# Editing a nanobody against RuvA

Our target was RuvA, a subunit of the Holliday junction branch migration complex, from Clostridiaceae.

The target sequence: MFEYIKGKVSDVIIDKIIIEVGGIGYRIFSSINSAANIKQGDNVTVFTHFVLKEDEISLYGFITRKELDMFQKLISVSKVGPKVAISILSTYSPESLANNIMNNNIANISKAPGVGKKTAERIILELKDKVKHYGLELDYDSGLDYSSSNDEVVDALISLGYHRQEAERILSSIKDNNLTTEEMIKEALKLLMK

The starting nanobody, numbered sequentially along its chain: QVQLQESGGGLVQPGGSLRLSCAASGFTLSNSFMYWVRQAPEKGLEWVSTILGPINKIYYADSVKGRFTVSRDNAKNTLYLQMNSLKPEDAAQYYCAKPDFDSDDYDTYYRGQGTQVTVSS

Predicted structure:
């Protein structure tokens, strides 16, 4: 029913966004990631998912289409409802969640409150082939804590004509933590030129 | 049994500091989202801060940014709110809260009895 709601933010209460349009305040349940990026007085567009049940009328919504798309994928998984999906999206961006799904990272997905190991396994099984396009945009919040220490090496390889994914894959294969930036670049180039 | 107990409130002069504690039992703080909320007399509940336990990310309301700091001690399973540069408008009953992910009702939270913060000259 509601595709999006565009209006002025009248309040943000934890994970709820209240948007006023024409004198009507719409209560929208959201992720903490979406809610944290807006404040009272902002003019925003929130992309919504409407739920009508016997004892519930609810709006769920997010400030990006990418987050809404991932929410809709998550709730399509058996035993994953809106509350658990919002927990997951409050813990991870769509990009980092997709990365955890593609890498079978059950432990990271289970960090989201309300997500046990069986639920995490189900999410991976059902969504692995549906989230590949999210993984094209690398996110430093993906749980690869030391990938940012290699950003200078990755940037150098990209300037030499290599794709970011290719550069990052090669750097993950280099296990010597004592190399300088120059040594890392030289080692990566040896592997890439083969 | 999830239980939350706030403490550390009291009377302080404007510009003073207080440190609130939230002792948690029945769950592990680092595995949950936790909130600090407050309620002044004749007012509704106001959100103060959120900590996303699993990723240790912290958010603050604009009214407290730069003055309040959330921290935790996982060994003691205790959440803290360090309140500096207190203003009269900070006077309220303070609560820590945890969402109930086992309930179908979206707005269900656990909270304690609260601790009173009074700011007067």

Every structure and every effect on binding came from computation, and none was measured.

## The surface around target Ile14 and Ile32

We began with two binder edits, Y59F and D105L. Tyr59 lay against target Ile32 and Ala36 and hydrogen-bonded to Asn33, while Asp105 made a backbone hydrogen bond with target Lys83. Placed in the starting design, the pair shifted predicted binding unfavorably, so the start remained our incumbent, the best design so far. Leu105 kept the backbone bond and Phe59 kept the packing, which made the lost bond to Asn33 the likeliest cost.

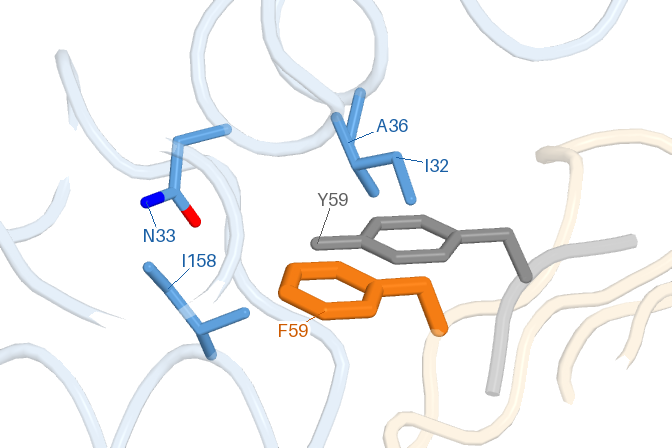
Y59F, with the old side chain in gray, the new one in orange, and target residues including Ile32, Asn33 and Ala36 in blue. Dashes in these pictures mark polar contacts in a single prediction; some don't hold up in repeat predictions, and the text doesn't count them.

The next step combined Y35V and T50Y. Binder Tyr35 rested on target Ile14, and Thr50 only grazed target Ile14 and Ile32. These edits yielded a tighter binder in the model, and both were carried forward. The pose shifted, and Tyr50 hydrogen-bonded to the backbone of target Ile14 while settling against Ile14, Ile32, Ala35 and Ala36. Val35 hardly reached Ile14. The new ring probably suited this nonpolar patch, and the smaller valine may have made room for it.

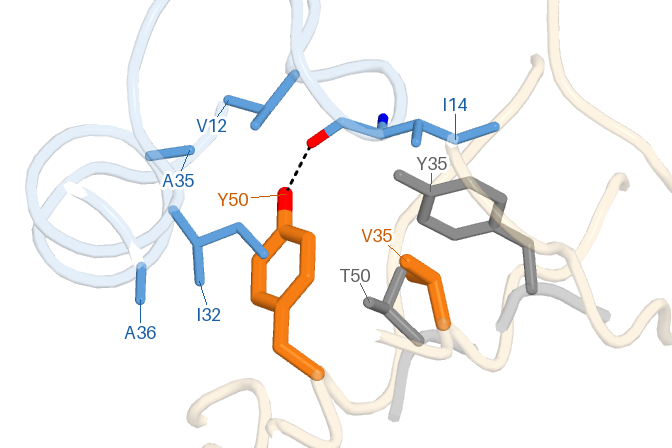
T50Y and Y35V beside target Val12, Ile14, Ile32, Ala35 and Ala36.

Then came Y50F and L52R, replacing that tyrosine and a leucine that leaned on target Ile32. The change badly hurt predicted binding. In a shifted pose, Phe50 retained only Ile32, and Arg52 lay against target Thr91 and Tyr146. Losing the hydroxyl while bringing a long, charged side chain near a nonpolar patch may have unseated the binder.

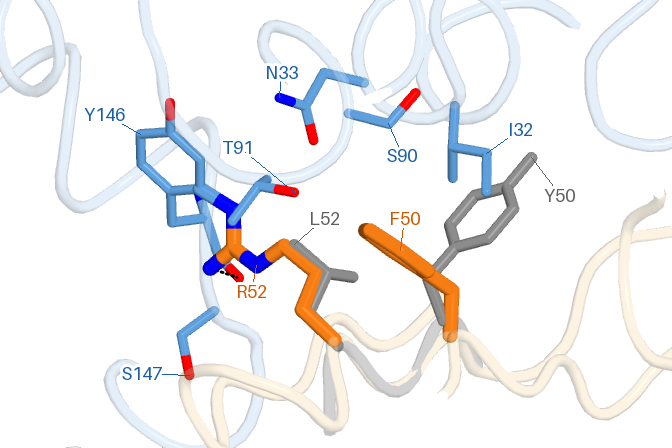
Y50F and L52R near target Ile32, Thr91 and Tyr146, with the old binder laid onto the new pose.

## CDR3 near target Phe29 and Glu56

Y106G removed a binder ring that touched target Phe29 and Glu56 and hydrogen-bonded to the latter. Swapping in glycine was predicted to leave a stronger binder, and this became the incumbent. Gly106 only brushed target Lys83, and binder Asp105 lost its backbone bond to that lysine, so the contacts did not explain the gain. Perhaps glycine relieved strain in the loop.

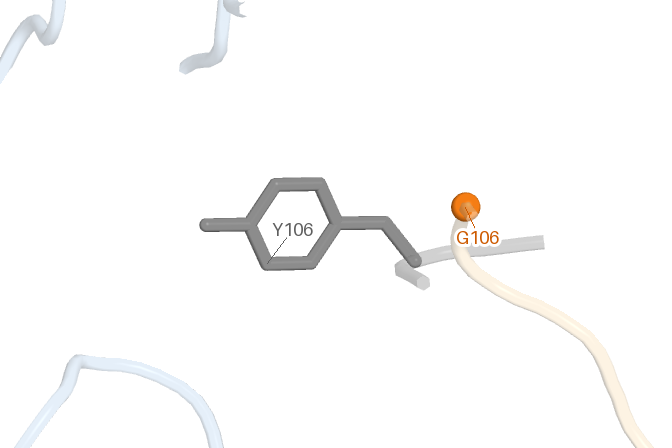
Y106G, with the old binder laid onto the new pose and no target residue near enough to draw.

## CDR1 and CDR2 around target Ile32

Y50T took away the binder tyrosine that bonded to target Ile14's backbone and covered Ile14, Ile32 and Ala36. Introducing it sharply lowered predicted affinity. Thr50 reached only Ile32, and binder Trp47 lost target Val12 and Ala36, although binder Val35 now met Ile14. Because this edit stood alone, it showed how heavily the incumbent relied on Tyr50, probably for both its bulk and its hydrogen bond.

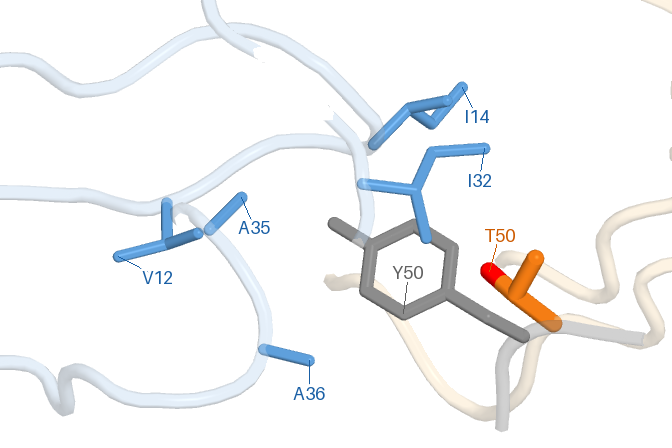
Y50T beside target Val12, Ile14, Ile32 and Ala36.

In CDR1, F33L replaced a ring that spanned target Ile32, Ser90, Thr91 and Pro113. With this edit, affinity was expected to decrease greatly. Leu33 kept the other partners but lost Thr91, and binder Pro54 came away from Pro113. Leucine is hydrophobic too, so the breadth of the aromatic ring was probably what mattered.

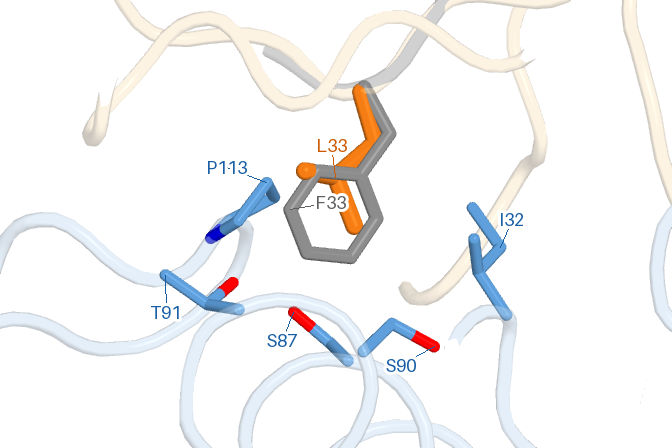
F33L near target Ile32, Ser90, Thr91 and Pro113, with the old binder laid onto the new pose.

Y50L put leucine where the binder's tyrosine met target Ile14, Ile32 and Ala36. In the incumbent, it shifted modelled binding very unfavorably. The variant could not be placed reliably on the target, leaving us no new contacts to read. Hydrophobicity alone was apparently insufficient here.

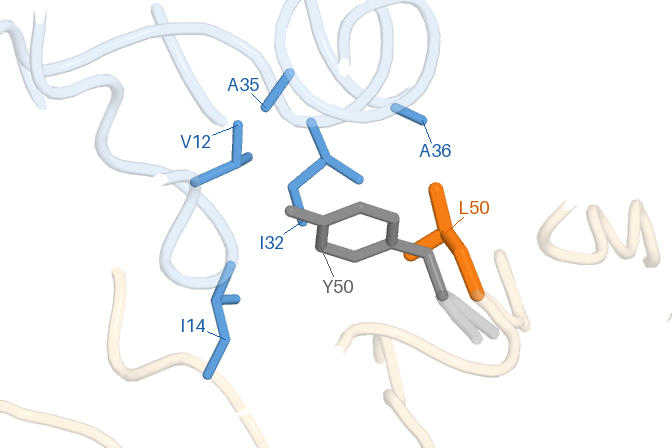
Y50L with target Ile14, Ile32, Ala35 and Ala36.

## CDR3 around target Gly114, Lys83 and Lys16

Binder Asp102 hydrogen-bonded to the backbone of target Gly114, and the next step was D102Y. Applied to the incumbent, it yielded a looser predicted binder. Tyr102 rested against Gly114 without the bond, suggesting that ring packing was a poor trade for the polar contact.

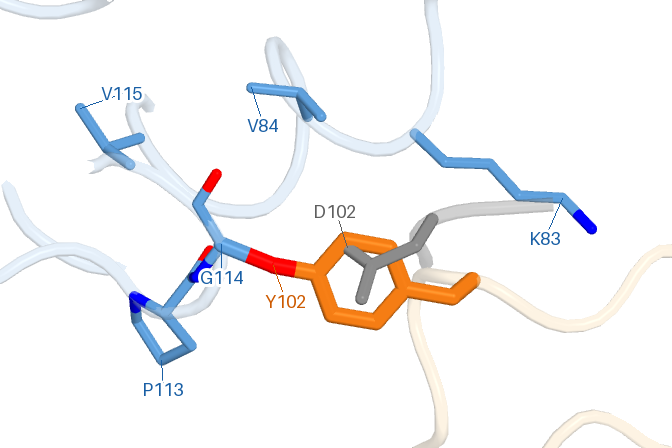
D102Y near target Lys83, Pro113 and Gly114.

D100G and D102N changed that same aspartate along with binder Asp100, which skimmed target Lys83. The change severely hurt computed binding. Gly100 had no lasting contact, Asn102 traded the Gly114 bond for contact with target Pro113, and binder Val37 lost target Ile14. The missing bond, a floppier loop or less negative charge near Lys83 could each have contributed.

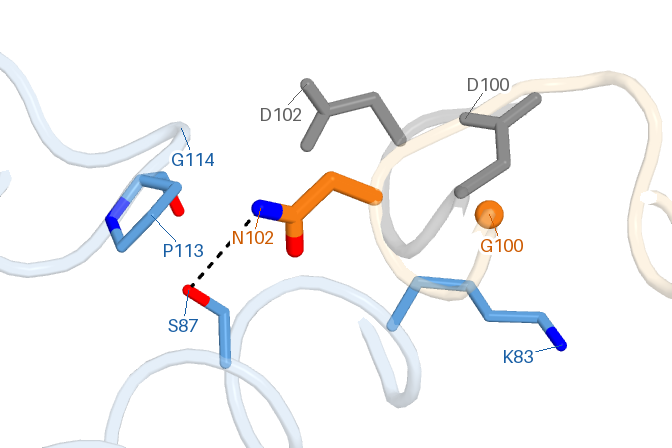
D102N and D100G near target Lys83, Pro113 and Gly114, with the old binder laid onto the new pose.

D107E lengthened a binder aspartate that made only glancing contact with target Lys16 and Lys83. Swapping it in left an about equally good binder in the prediction, and the incumbent stayed. Glu107 found no consistent partner, so there was probably little to gain or lose by exchanging one acid for another.

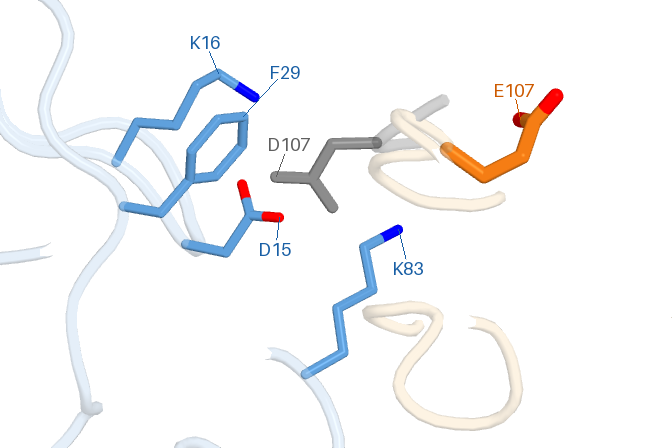
D107E near target Asp15, Lys16, Phe29 and Lys83.

## Across the binding loops

V35Y and Y50T restored two starting residues. Binder Val35 had been just within reach of target Ile14, while Tyr50 engaged Ile14, Ile32 and Ala36. Introducing the pair greatly lowered predicted affinity. Tyr35 contacted Ile14 and Ile32, but Thr50 scarcely met Ile32, and the bond to Ile14's backbone was gone. A ring at position 35 apparently could not substitute for one at 50.

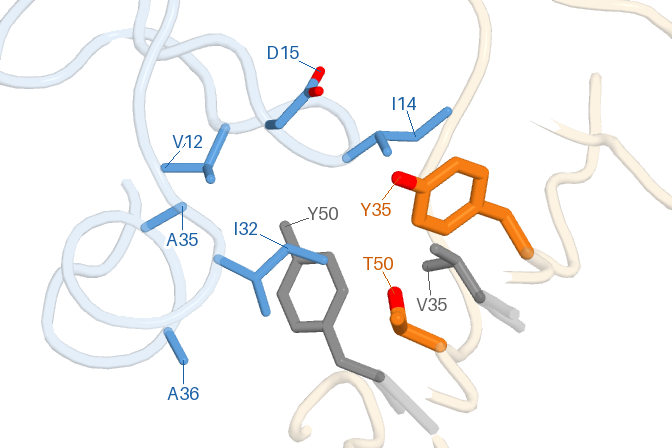
Y50T and V35Y beside target Val12, Ile14, Ile32 and Ala36.

Next were Y59E and D107N. Binder Tyr59 touched target Ile32 and Ala36 and bonded to Asn33, while Asp107 grazed target Lys16 and Lys83. With these edits, affinity was expected to fall steeply. Asn107 gained a backbone hydrogen bond with Lys16 and contact with target Phe29, but Glu59 held nothing steadily. Binder Tyr50 also lost its packing against target Ile14, and binder Asp62 its salt bridge to target Lys39. A carboxylate probably suited the nonpolar surface under position 59 poorly.

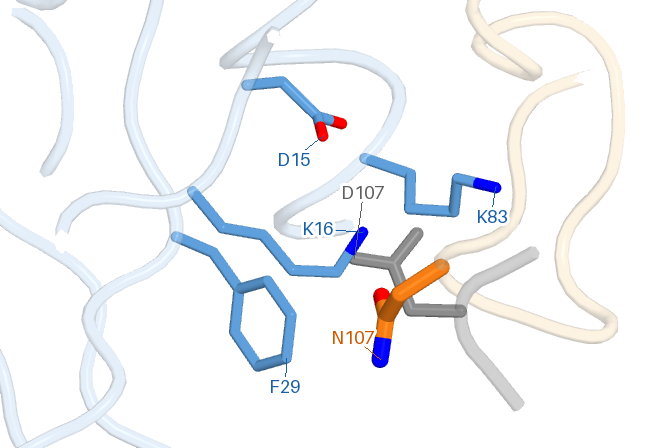
D107N near target Asp15, Lys16, Phe29 and Lys83.

I55T and F101L shrank two binder side chains: Ile55, on target Thr91, and Phe101, on target Ile86 and Ser87. Placed in the incumbent, they shifted predicted binding unfavorably. Thr55 hardly reached Thr91, while Leu101 kept Ser87 and exchanged Ile86 for target Pro113. Reduced nonpolar coverage at either site could have been responsible.

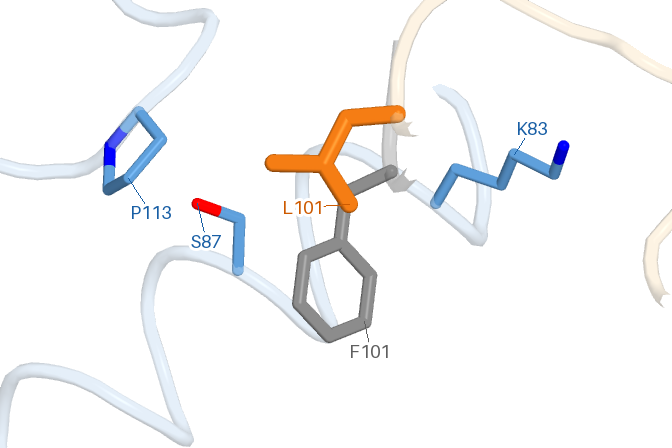
F101L near target Lys83, Ser87 and Pro113, with the old binder laid onto the new pose.

Y50I returned us to the binder tyrosine on target Ile14, Ile32 and Ala36. This edit yielded a far looser binder in the model. Ile50 touched only Ile32, and a new contact between binder Val35 and target Ile14 did not compensate. Like threonine, isoleucine seemed too short to span the patch.

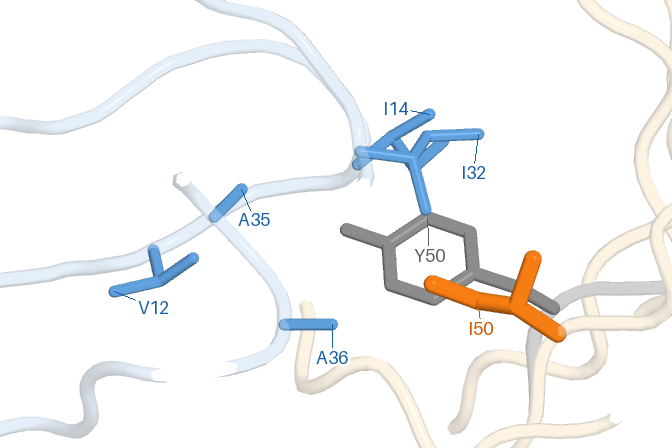
Y50I beside target Val12, Ile14, Ile32 and Ala36.

L52I and Y59M altered two binder residues resting on target Ile32, with Tyr59 also engaging Ala36 and Asn33. The change hurt predicted binding. Ile52 met target Thr91 instead, Met59 only brushed the tyrosine's former partners, and binder Asp62 lost its salt bridge to target Lys39. Uncovering Ile32 and losing the Asn33 bond were plausible costs.

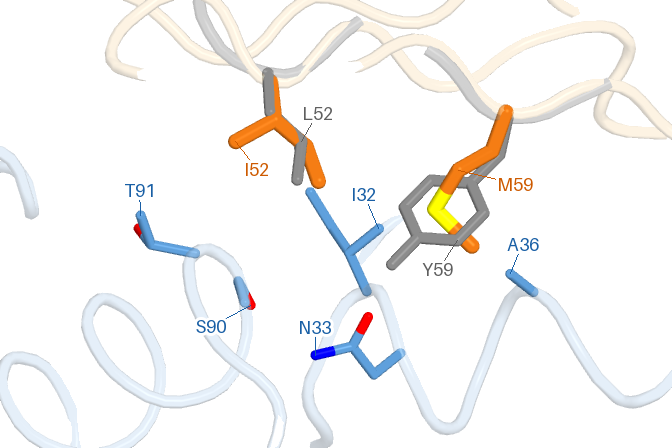
Y59M and L52I near target Ile32, Asn33, Ala36 and Thr91.

Y50F and D107S removed the binder hydroxyl bonded to target Ile14 and the acid lying loosely by target Lys16 and Lys83. Swapping them in was predicted to leave a weaker binder. Phe50 covered target Ile14, Ile32, Ala35 and Ala36 without the hydrogen bond, and Ser107 touched target Phe29. The loss was milder than with nonaromatic residues at 50, suggesting that ring and hydroxyl both counted. It also hinted that L52R had contributed to the larger drop seen earlier with Y50F.

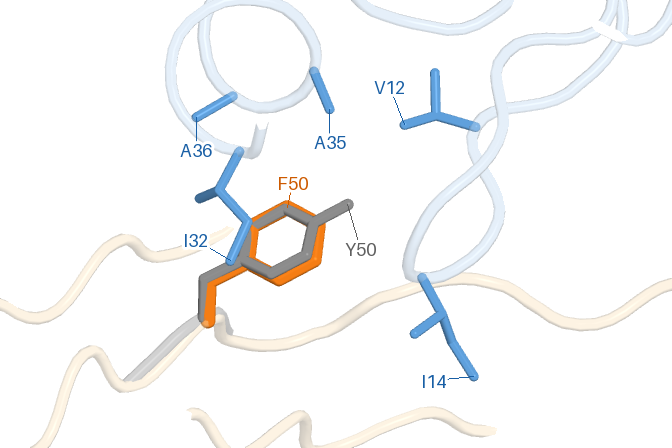
Y50F beside target Ile14, Ile32, Ala35 and Ala36.

I55Q and S103E replaced the binder isoleucine lying against target Thr91 and a serine whose backbone hydrogen-bonded to target Lys83. Introducing them lowered predicted affinity. Gln55 still rested on Thr91, but Glu103 made no persistent contact. The lost bond to Lys83 was a plausible cause, though the more polar side chain at 55 may have shared in it.

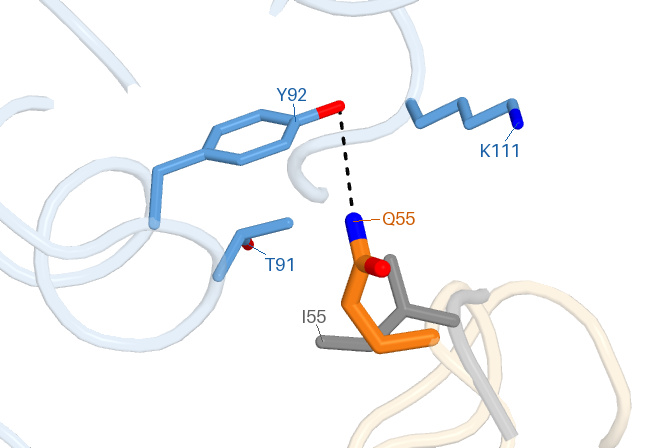
I55Q near target Thr91, Tyr92 and Lys111.

Y50A and G106D cut back the binder tyrosine on target Ile14, Ile32 and Ala36 and added an acid where glycine had skimmed target Lys83. With both edits, affinity was expected to decrease sharply. No dependable pose emerged, so contacts could not apportion the loss, though it fitted the other removals of the ring at 50.

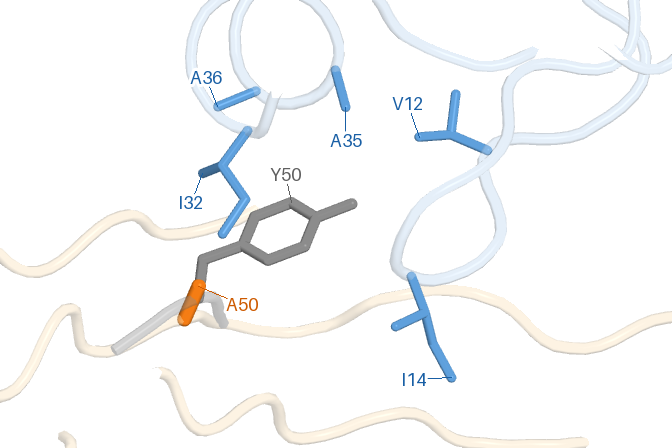
Y50A beside target Ile14, Ile32 and Ala36, with the variant laid onto the earlier design's pose.

## The whole interface

Our best design overall carried Y35V, T50Y and Y106G. Its predicted binding was far better than the start's, with moderate confidence in the modelled interface.

The final sequence: QVQLQESGGGLVQPGGSLRLSCAASGFTLSNSFMVWVRQAPEKGLEWVSYILGPINKIYYADSVKGRFTVSRDNAKNTLYLQMNSLKPEDAAQYYCAKPDFDSDDGDTYYRGQGTQVTVSS

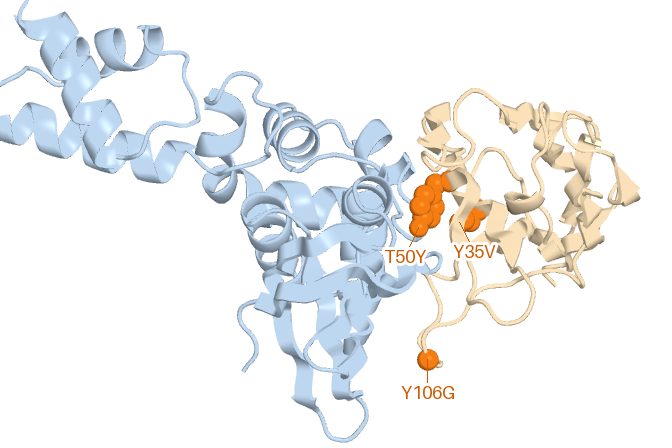
The whole final complex, target in pale blue and binder in pale orange, with the side chains that differ from the start as orange spheres.

Above all, the predictions favored aromatic rings around target Ile32. Binder position 50 needed tyrosine, which covered target Ile14, Ile32 and Ala36 and bonded to Ile14's backbone, and which arrived together with a small valine at binder position 35. Binder Phe33 stretched from target Ile32 to Thr91 and Pro113, and leucine could not stand in for it. Paired edits suggested, less firmly, keeping binder Tyr59 for its packing and its bond to target Asn33, along with the binder's nonpolar Leu52, Ile55 and Phe101.

In CDR3, the predictions favored glycine over tyrosine at 106 and an aspartate at 102 bonded to target Gly114, and probably also the backbone bond from Ser103 to target Lys83. Position 107 accepted either acid. They argued against any nonaromatic residue we tried at 50, against trading hydrogen bonds for packing alone and, more tentatively, against charge at 52 or 59, beside the target's nonpolar patch.